# Designing a minibinder for an ABM domain-containing protein

The target is an ABM domain-containing protein from Pseudomonadota.

Target sequence: MIKTVEAFTYKLAVGTVPSAFVAANGKVNEWLKKQPGFLKRELSQLEDDSWLDIAHWKSAAEAKQAGEKFMTELSDCECMSMIDPDSNKMSHGELHLAI

Starting binder sequence: SEEELRRLARELLRRYPINEDRMREIRRRYRRRKRGGDDDDDEDGLSEEDAKEYRSFLIQLQWLLHRNGYDPDEFVEEYPKKGNVDALLDLVFE

Here is the predicted structure of the unmutated complex.
């Protein structure tokens, strides 16, 4: 079964402290751990102060199913208010190599 | 297409009931601040709580577009420089 990645790049809203943003992801992380097919999430700050947010899933179907529930079950998550929407880029794809 | 965006607008409003008049006003103030035409934050009437709420709403709208195969940044041909996010918001706030 080909694993799926969801990838987001974004900057934080002006005035947002990086450590506060990381801490605000607790609800999302606990929710993700309960989703069928979830493998891991990696949240990185890049040198240009943008963020790289990658989630790995066992299958595209499981990632899709989780995404359909996300808006309903996590609508009150504070971390979304901390992202600058004008900078937000989303993509997904197949994982072809991991070492 | 406009028909598909109207379906998504109805889905968004069904999942996220909002006070449309209030959110329309927040959108107006937010866009003014982002254009750089504002003198300062106090003069645009946009509180930080409202800005946070609108950012969260926009992130969720972008997510909805993405899950349905729409690139949030893709321009709608009928509205040059209006991406799918703005087109969907126009339909939501009709």
């Amino acid at each position: 079964m080909i694993k799926t990645v969801e990838a987001f790049t974004y900057k934080l809203a002006v005035g947002t402290v990086p450590s506060a943003f990381v801490a605000a992801n607790g609800k999302v992380n606990e929710w993700l751990k309960k989703q069928p097919g979830f493998l891991k999430r990696e949240l990185s700050q890049l040198e240009d102060d943008s963020w790289l947010d990658i989630a790995h899933w066992k299958s595209a179907a499981e990632a899709k199913q989780a995404g359909e529930k996300f808006m309903t079950e996590l609508s009150d998550c504070e971390c979304m208010s901390m992202i600058d929407p004008d900078s937000n880029k989303m993509s997904h794809g197949e994982l072809h190599l991991a070492i | 297409s406009e028909e598909e965006l109207r379906r998504l607008a109805r889905e968004l409003l069904r999942r996220y009931p909002i006070n449309e008049d209030r959110m329309r006003e927040i959108r107006r103030r937010y866009r003014r601040r982002k254009r750089g035409g504002d003198d300062d934050d106090d003069e645009d009437g946009l509180s930080e709580e409202d800005a946070k709420e609108y950012r969260s709403f926009l992130i969720q709208l972008q997510w909805l577009l993405h899950r349905n195969g729409y690139d949030p940044d893709e321009f709608v041909e009928e509205y040059p420089k209006k991406g799918n996010v703005d087109a969907l918001l126009d339909l939501v706030f009709e």

All structures and effects described here come from a structural model, so they are plausible predictions that no experiment has checked.

## The middle of helix 3 and its surroundings

What happens when the binder's Ile59 goes to Leu and Gln62 to Asp? Ile59 rests on target Met80, Ile83, Pro85 and Asn88, while Gln62 hydrogen-bonds to Asn88 and the Pro85 backbone and touches Met90.

Predicted affinity falls sharply, and the starting design remains the reference. Leu59 keeps the same partners, but Asp62 holds only Asn88. Aspartate is shorter and cannot donate a hydrogen bond to a backbone carbonyl, which may explain part of the loss.

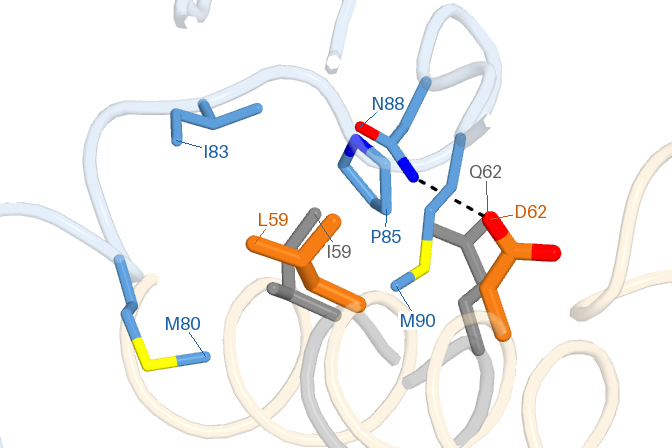
Ile59 to Leu and Gln62 to Asp beside target Met80, Ile83, Pro85, Asn88 and Met90, with old side chains gray, new ones orange and target residues blue. The close-ups each come from a single predicted structure, whose polar contacts are dashed; the text goes by what most predictions agree on, which may be fewer bonds.

How does a mutant with Tyr16 to Met and Arg55 to Ser fare? Tyr16 touches target Met71 and Ser75, and Arg55 lies against Ala13, Ser81 and Pro85, bonding to the Ser81 backbone.

The predicted effect is strongly negative. The model cannot place this binder reliably, so its contacts are unknown. Losing either large side chain could be responsible.

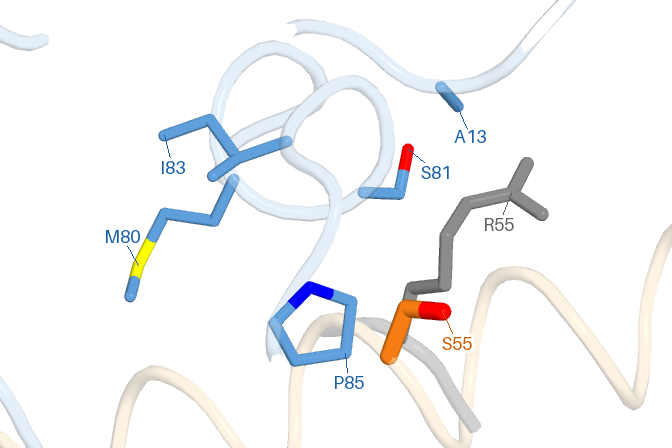
Arg55 to Ser, with target Ala13, Met80, Ser81, Ile83 and Pro85.

## Helix 1 and its partners in helix 3

What about Arg15 to Leu with His66 to Tyr? Arg15 bonds to the backbone of target Glu68, and His66 sits on the target strand at Met90, Ser91 and His92.

Predicted affinity rises, and both substitutions enter the reference. Leu15 lies against target Glu68 and Met71, and its backbone bonds to Thr72. Tyr66 covers Lys89 and Met90 and bonds to the Asn88 backbone. Added nonpolar contact and new hydrogen bonds could both contribute.

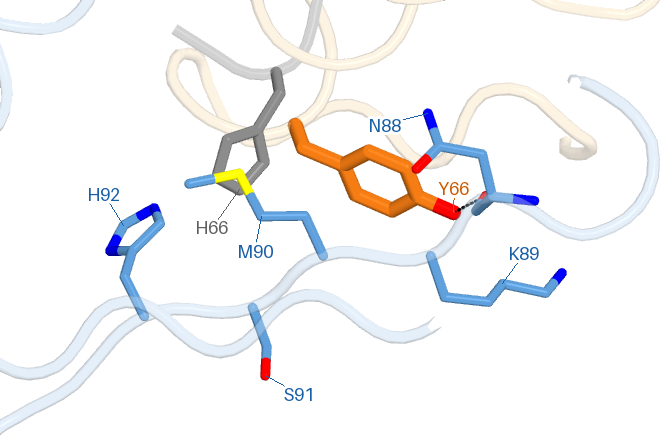
His66 to Tyr, with target Asn88, Lys89, Met90, Ser91 and His92.

Next, what comes of Glu11 to Leu and Leu15 to Asn? The binder's Glu11 is near the like-charged target Glu68, and Leu15 meets Glu68, Met71 and Thr72.

The predicted effect is negative. Leu11 only grazes target Met71, and Asn15 touches just Thr72. Relieving the charge repulsion apparently does not make up for the contacts leucine made at 15.

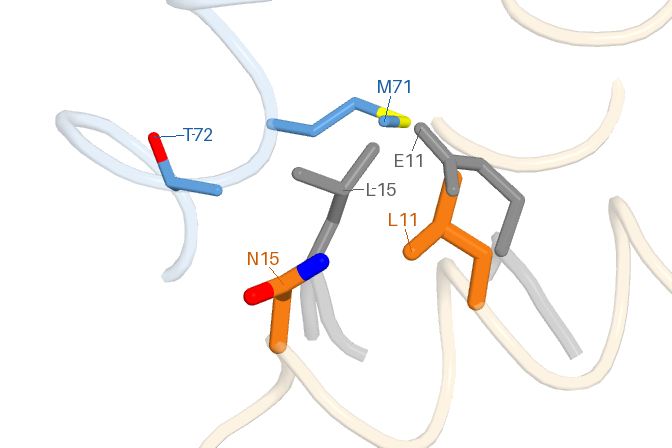
Leu15 to Asn and Glu11 to Leu near target Met71 and Thr72, with the old binder laid onto the new pose.

How do Leu12 to Ile and Gln60 to Glu compare with the reference? Both original residues touch target Met71, and Gln60 also meets Phe70.

Here predicted affinity falls. Ile12 has no lasting contact, Glu60 merely brushes target Met71, Leu74, Ser75 and Met80, and the binder's Leu15 leaves Glu68 and Met71. A charge probably sits poorly on this largely nonpolar patch, though the altered shape at 12 may also matter.

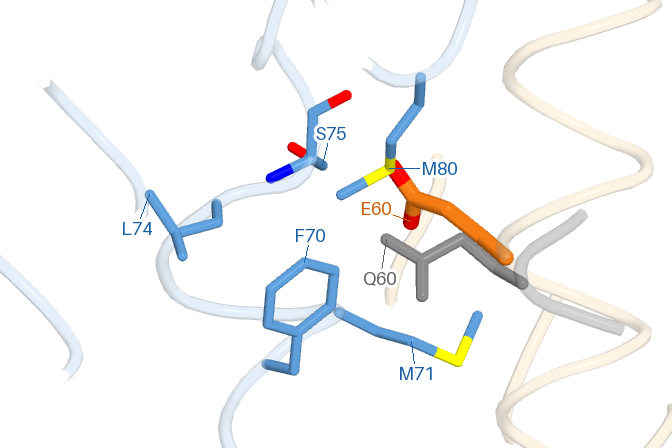
Gln60 to Glu, with target Phe70, Met71, Leu74, Ser75 and Met80.

## The C-terminal end of helix 3

What follows from Arg67 to Leu and Asp73 to Gln? In the reference, Arg67 forms a salt bridge with target Glu6 and touches Met90, while Asp73, in a loop, pairs with target Lys89.

The predicted effect is positive, and this mutant becomes the reference. Leu67 settles against target Gly67, Glu68 and Met71, with a backbone bond to Lys64. Gln73 touches Asn88 and bonds to its backbone. The binder's Tyr66 now bonds to Glu6, although Leu15 loses some contacts. Close packing and neutral hydrogen bonds seem to outweigh the salt bridges given up.

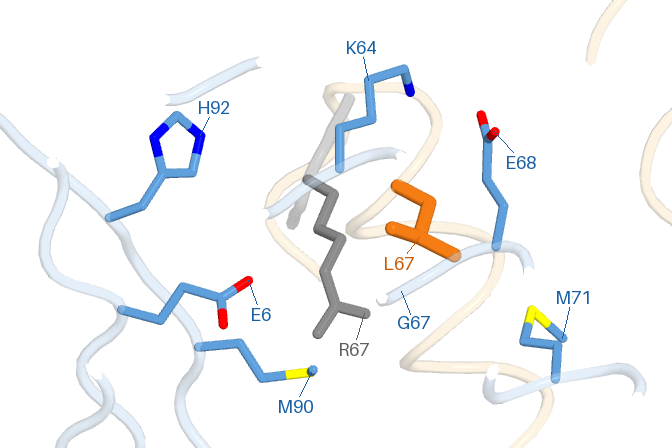
Arg67 to Leu, with target Glu6, Lys64, Gly67, Glu68, Met71, Met90 and His92.

What is the effect of Leu58 to His with Tyr66 to Leu? Leu58 touches target Pro85. Tyr66, besides bonding to Glu6, spreads over Phe8, Met90, Ser91 and His92.

The mutant's predicted affinity falls. His58 still meets Pro85, but Leu66 misses Glu6 and Phe8, probably because it lacks tyrosine's reach and hydroxyl.

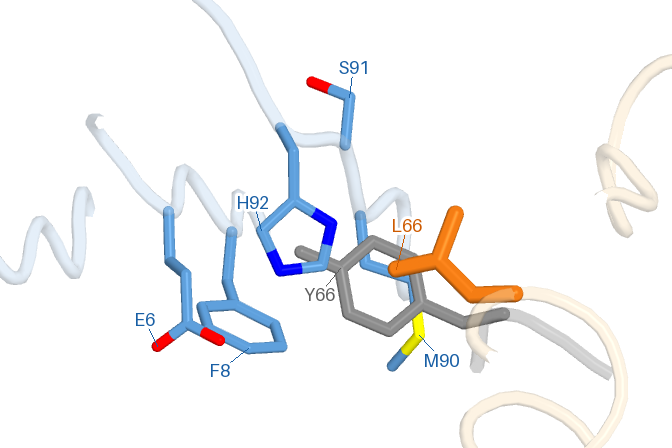
Tyr66 to Leu, with target Glu6, Phe8, Met90, Ser91 and His92.

And if Tyr66 goes to Asn while Ser56, which bonds to the backbone of target Ser81, goes to Leu?

This pair has a negative predicted effect. Leu56 touches target Asp76 and Ser81 without that bond, and Asn66 keeps only Met90. Both mutants that shrink Tyr66 lose ground, suggesting that this strand surface suits a large ring.

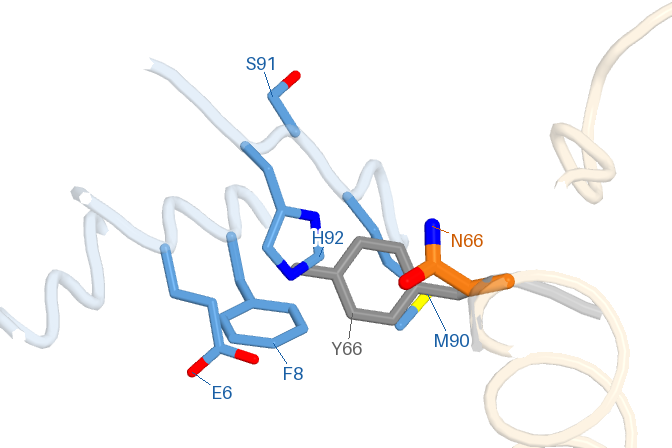
Tyr66 to Asn, with target Glu6, Phe8, Met90, Ser91 and His92.

Where do Leu67 to Ala and Asn68 to Glu lead? The binder's Leu67 lies on target Gly67, Glu68 and Met71, while its Asn68 has no regular partner.

Predicted affinity falls steeply. Ala67 cannot reach target Met71, and the binder's new Glu68 sits near the target's own Glu68. The binder's Trp63 also loses Phe8 and Met71. Thinner packing and charge repulsion probably compound each other.

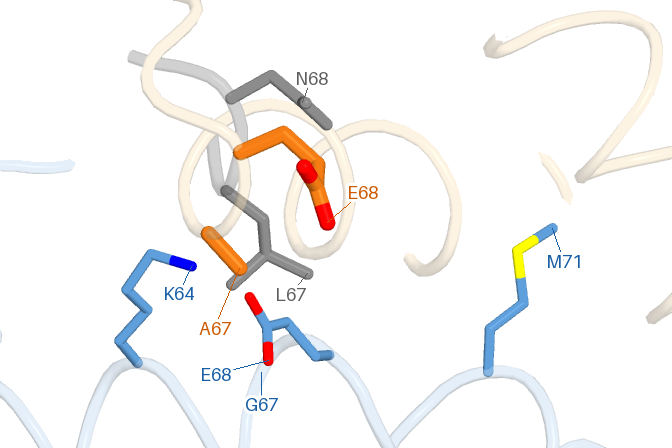
Leu67 to Ala and Asn68 to Glu, with target Lys64, Gly67, Glu68 and Met71.

## Around the target's Met71 and Pro85

What do Arg10 to Leu and Trp63 to Met do? Arg10 makes no consistent contact, whereas Trp63 nestles among target Phe8, Phe70, Met71 and Met90.

Predicted affinity stays about level, and the reference is kept. Leu10 also stays clear of the target, and Met63 retains all of tryptophan's partners but Phe8. A flexible nonpolar chain seems able to fill much of this site.

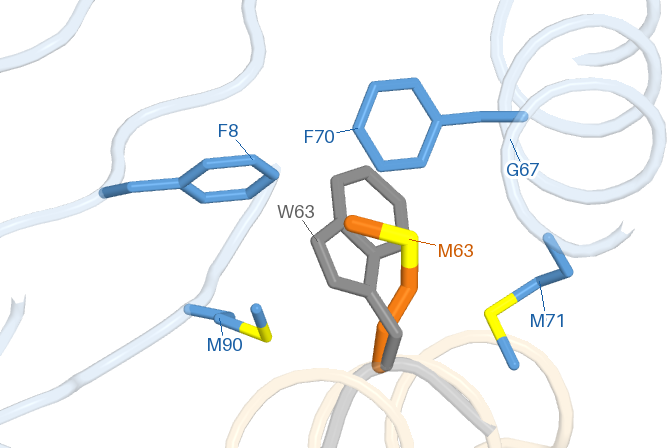
Trp63 to Met, with target Phe8, Gly67, Phe70, Met71 and Met90.

How does the model treat Leu64 to Phe with Leu67 to Gln? Both leucines touch target Met71, and Leu67 also meets Gly67, Glu68 and, through its backbone, Lys64.

It predicts a negative effect. Phe64 keeps Met71, but Gln67 gives up Glu68 and the Lys64 bond, and the binder's Tyr66 loses Glu6 and Phe8. Extra bulk or polarity may shift this end of the helix.

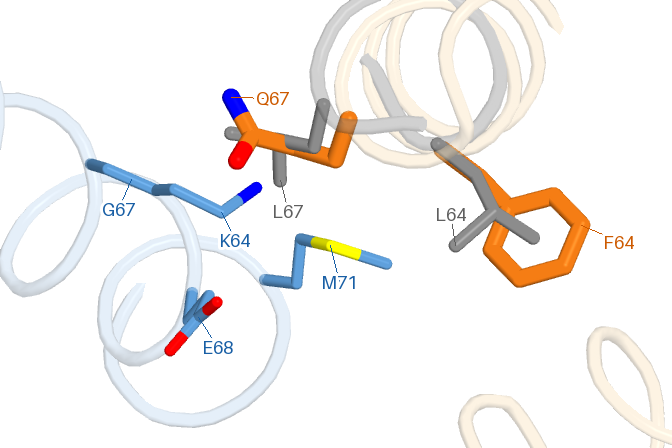
Leu67 to Gln and Leu64 to Phe, with target Lys64, Gly67, Glu68 and Met71.

What if Arg55 and Leu67 both go to Val? Arg55 spans target Ala13, Ser81 and Pro85, and Leu67 rests on the target helix around Gly67.

The predicted effect is heavily negative, and no dependable bound arrangement emerges. Valine is short and a poor helix former, which could hurt at either site. Both mutants lacking Arg55 behave this way, hinting that it is an anchor, though each carries another substitution.

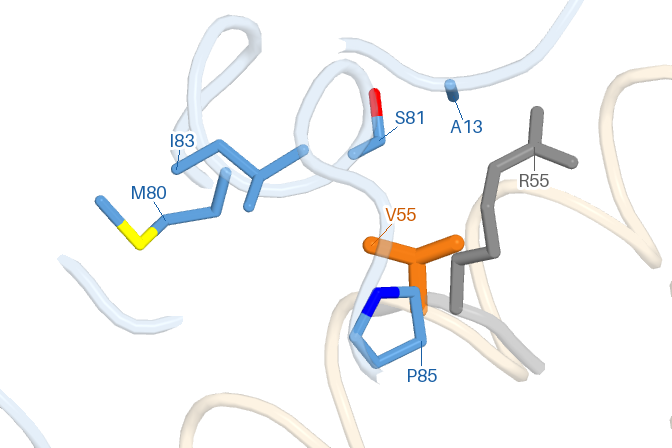
Arg55 to Val, with target Ala13, Met80, Ser81, Ile83 and Pro85.

What results from Leu58 to Ile and Gln62 to Tyr? Leu58 touches target Pro85, while Gln62 bonds to that residue's backbone and to Asn88.

Predicted affinity falls. Ile58 preserves its contact, but Tyr62 leans on Asn88 and makes neither bond. As with aspartate earlier, the result suggests that glutamine's length and amide suit this spot.

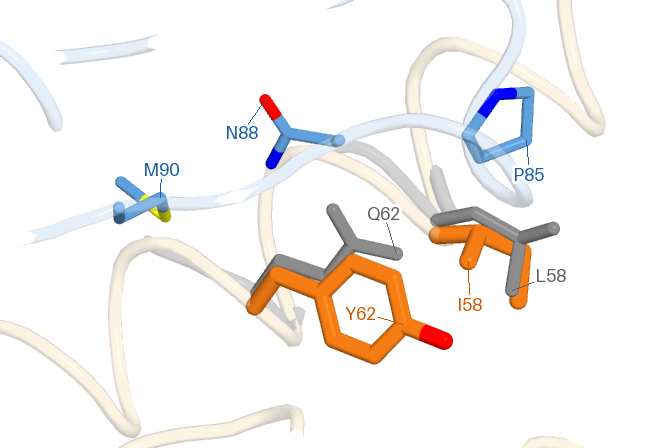
Gln62 to Tyr and Leu58 to Ile, with target Pro85, Asn88 and Met90.

How about Ile59 to Val and Leu64 to Glu? Ile59 contacts target Met80, Ile83, Pro85 and Asn88, and Leu64 contacts Met71.

Together they have a negative predicted effect. Val59 no longer reaches Pro85 or Asn88, and Glu64 scarcely meets Met71. Both likely leave nonpolar target surface less well covered.

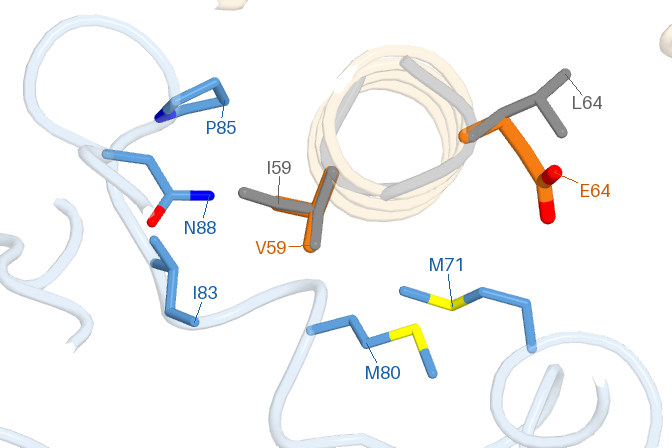
Ile59 to Val and Leu64 to Glu, with target Met71, Met80, Ile83, Pro85 and Asn88.

What happens with Lys34 to Asn and Leu64 to Phe? Lys34, in helix 2, forms salt bridges with target Asp84 and Asp86, and Leu64 rests on Met71.

For this mutant, predicted affinity falls. The short, neutral Asn34 loses both bridges, a plausible cause. Phe64 still touches Met71 but may share the blame, since the binder's Tyr66 parts from Glu6 and Phe8 in both mutants carrying it.

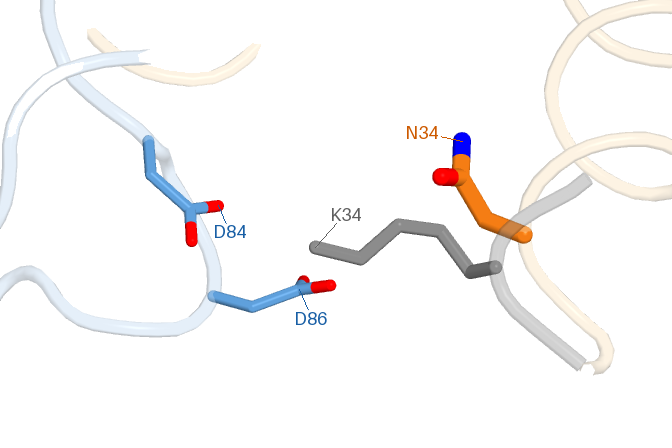
Lys34 to Asn, with target Asp84 and Asp86.

How do Tyr30 to Gln and Trp63 to Phe perform? Tyr30 just skims target Pro85, while Trp63 sits among Phe8, Phe70, Met71 and Met90.

The predicted effect is negative. Phe63 keeps all those partners and adds Gly67, so its contacts do not explain the decline. Gln30 leaves the target, and the binder's Lys34 loses both salt bridges. Tyr30 may help position helix 2, though the two substitutions cannot be separated.

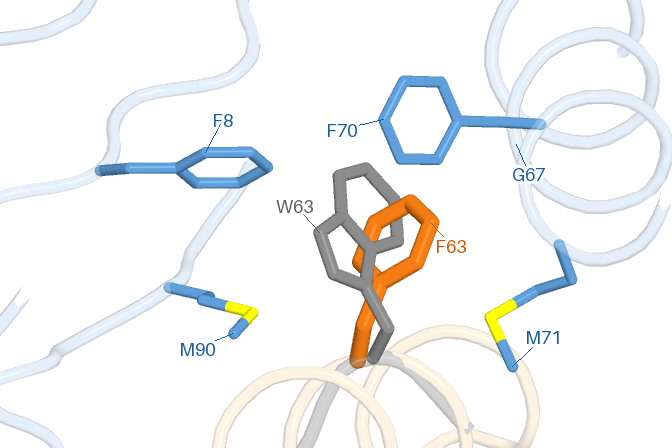
Trp63 to Phe, with target Phe8, Gly67, Phe70, Met71 and Met90.

## What the target wants from a binder

The best design carries Arg15 to Leu, His66 to Tyr, Arg67 to Leu and Asp73 to Gln. Its interface is modelled with confidence, and its predicted affinity exceeds that of the starting design.

Its sequence is: SEEELRRLARELLRLYPINEDRMREIRRRYRRRKRGGDDDDDEDGLSEEDAKEYRSFLIQLQWLLYLNGYDPQEFVEEYPKKGNVDALLDLVFE

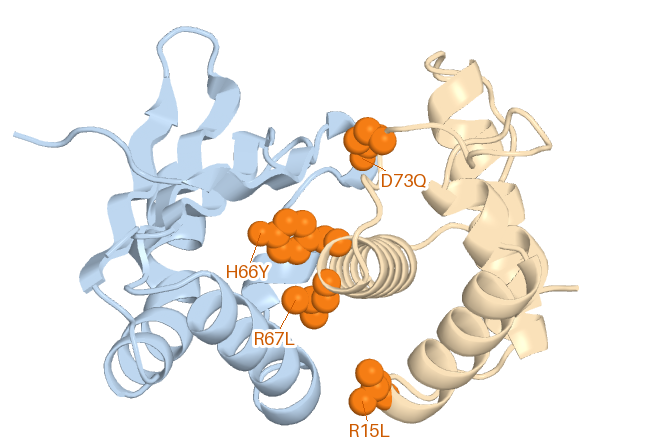
The whole final complex, with the target pale blue, the binder pale orange and side chains that differ from the start as orange spheres.

Because substitutions came in pairs, individual preferences are inferred. The predictions favor a nonpolar face on the binder's helix 3: Ile59 against target Met80 and Ile83, Trp or possibly Met at 63 beside Phe70 and Met90, and leucines at 64 and 67 on Met71. They also favor the large, hydrogen-bonding ring of Tyr66 between target Glu6 and the Met90 strand.

Around that core, the model prefers the binder's long Arg55 at target Ser81, Gln62 and Gln73 bonding near Asn88, and a positive Lys34 facing Asp84 and Asp86. Leu15 is retained but is not among the best design's main contacts.

The predictions argue against shortening binder residues 55, 59, 66 or 67, replacing Gln62 with Asp or Tyr, enlarging Leu64, and placing acidic side chains against the target's methionine-rich patch or its Glu68.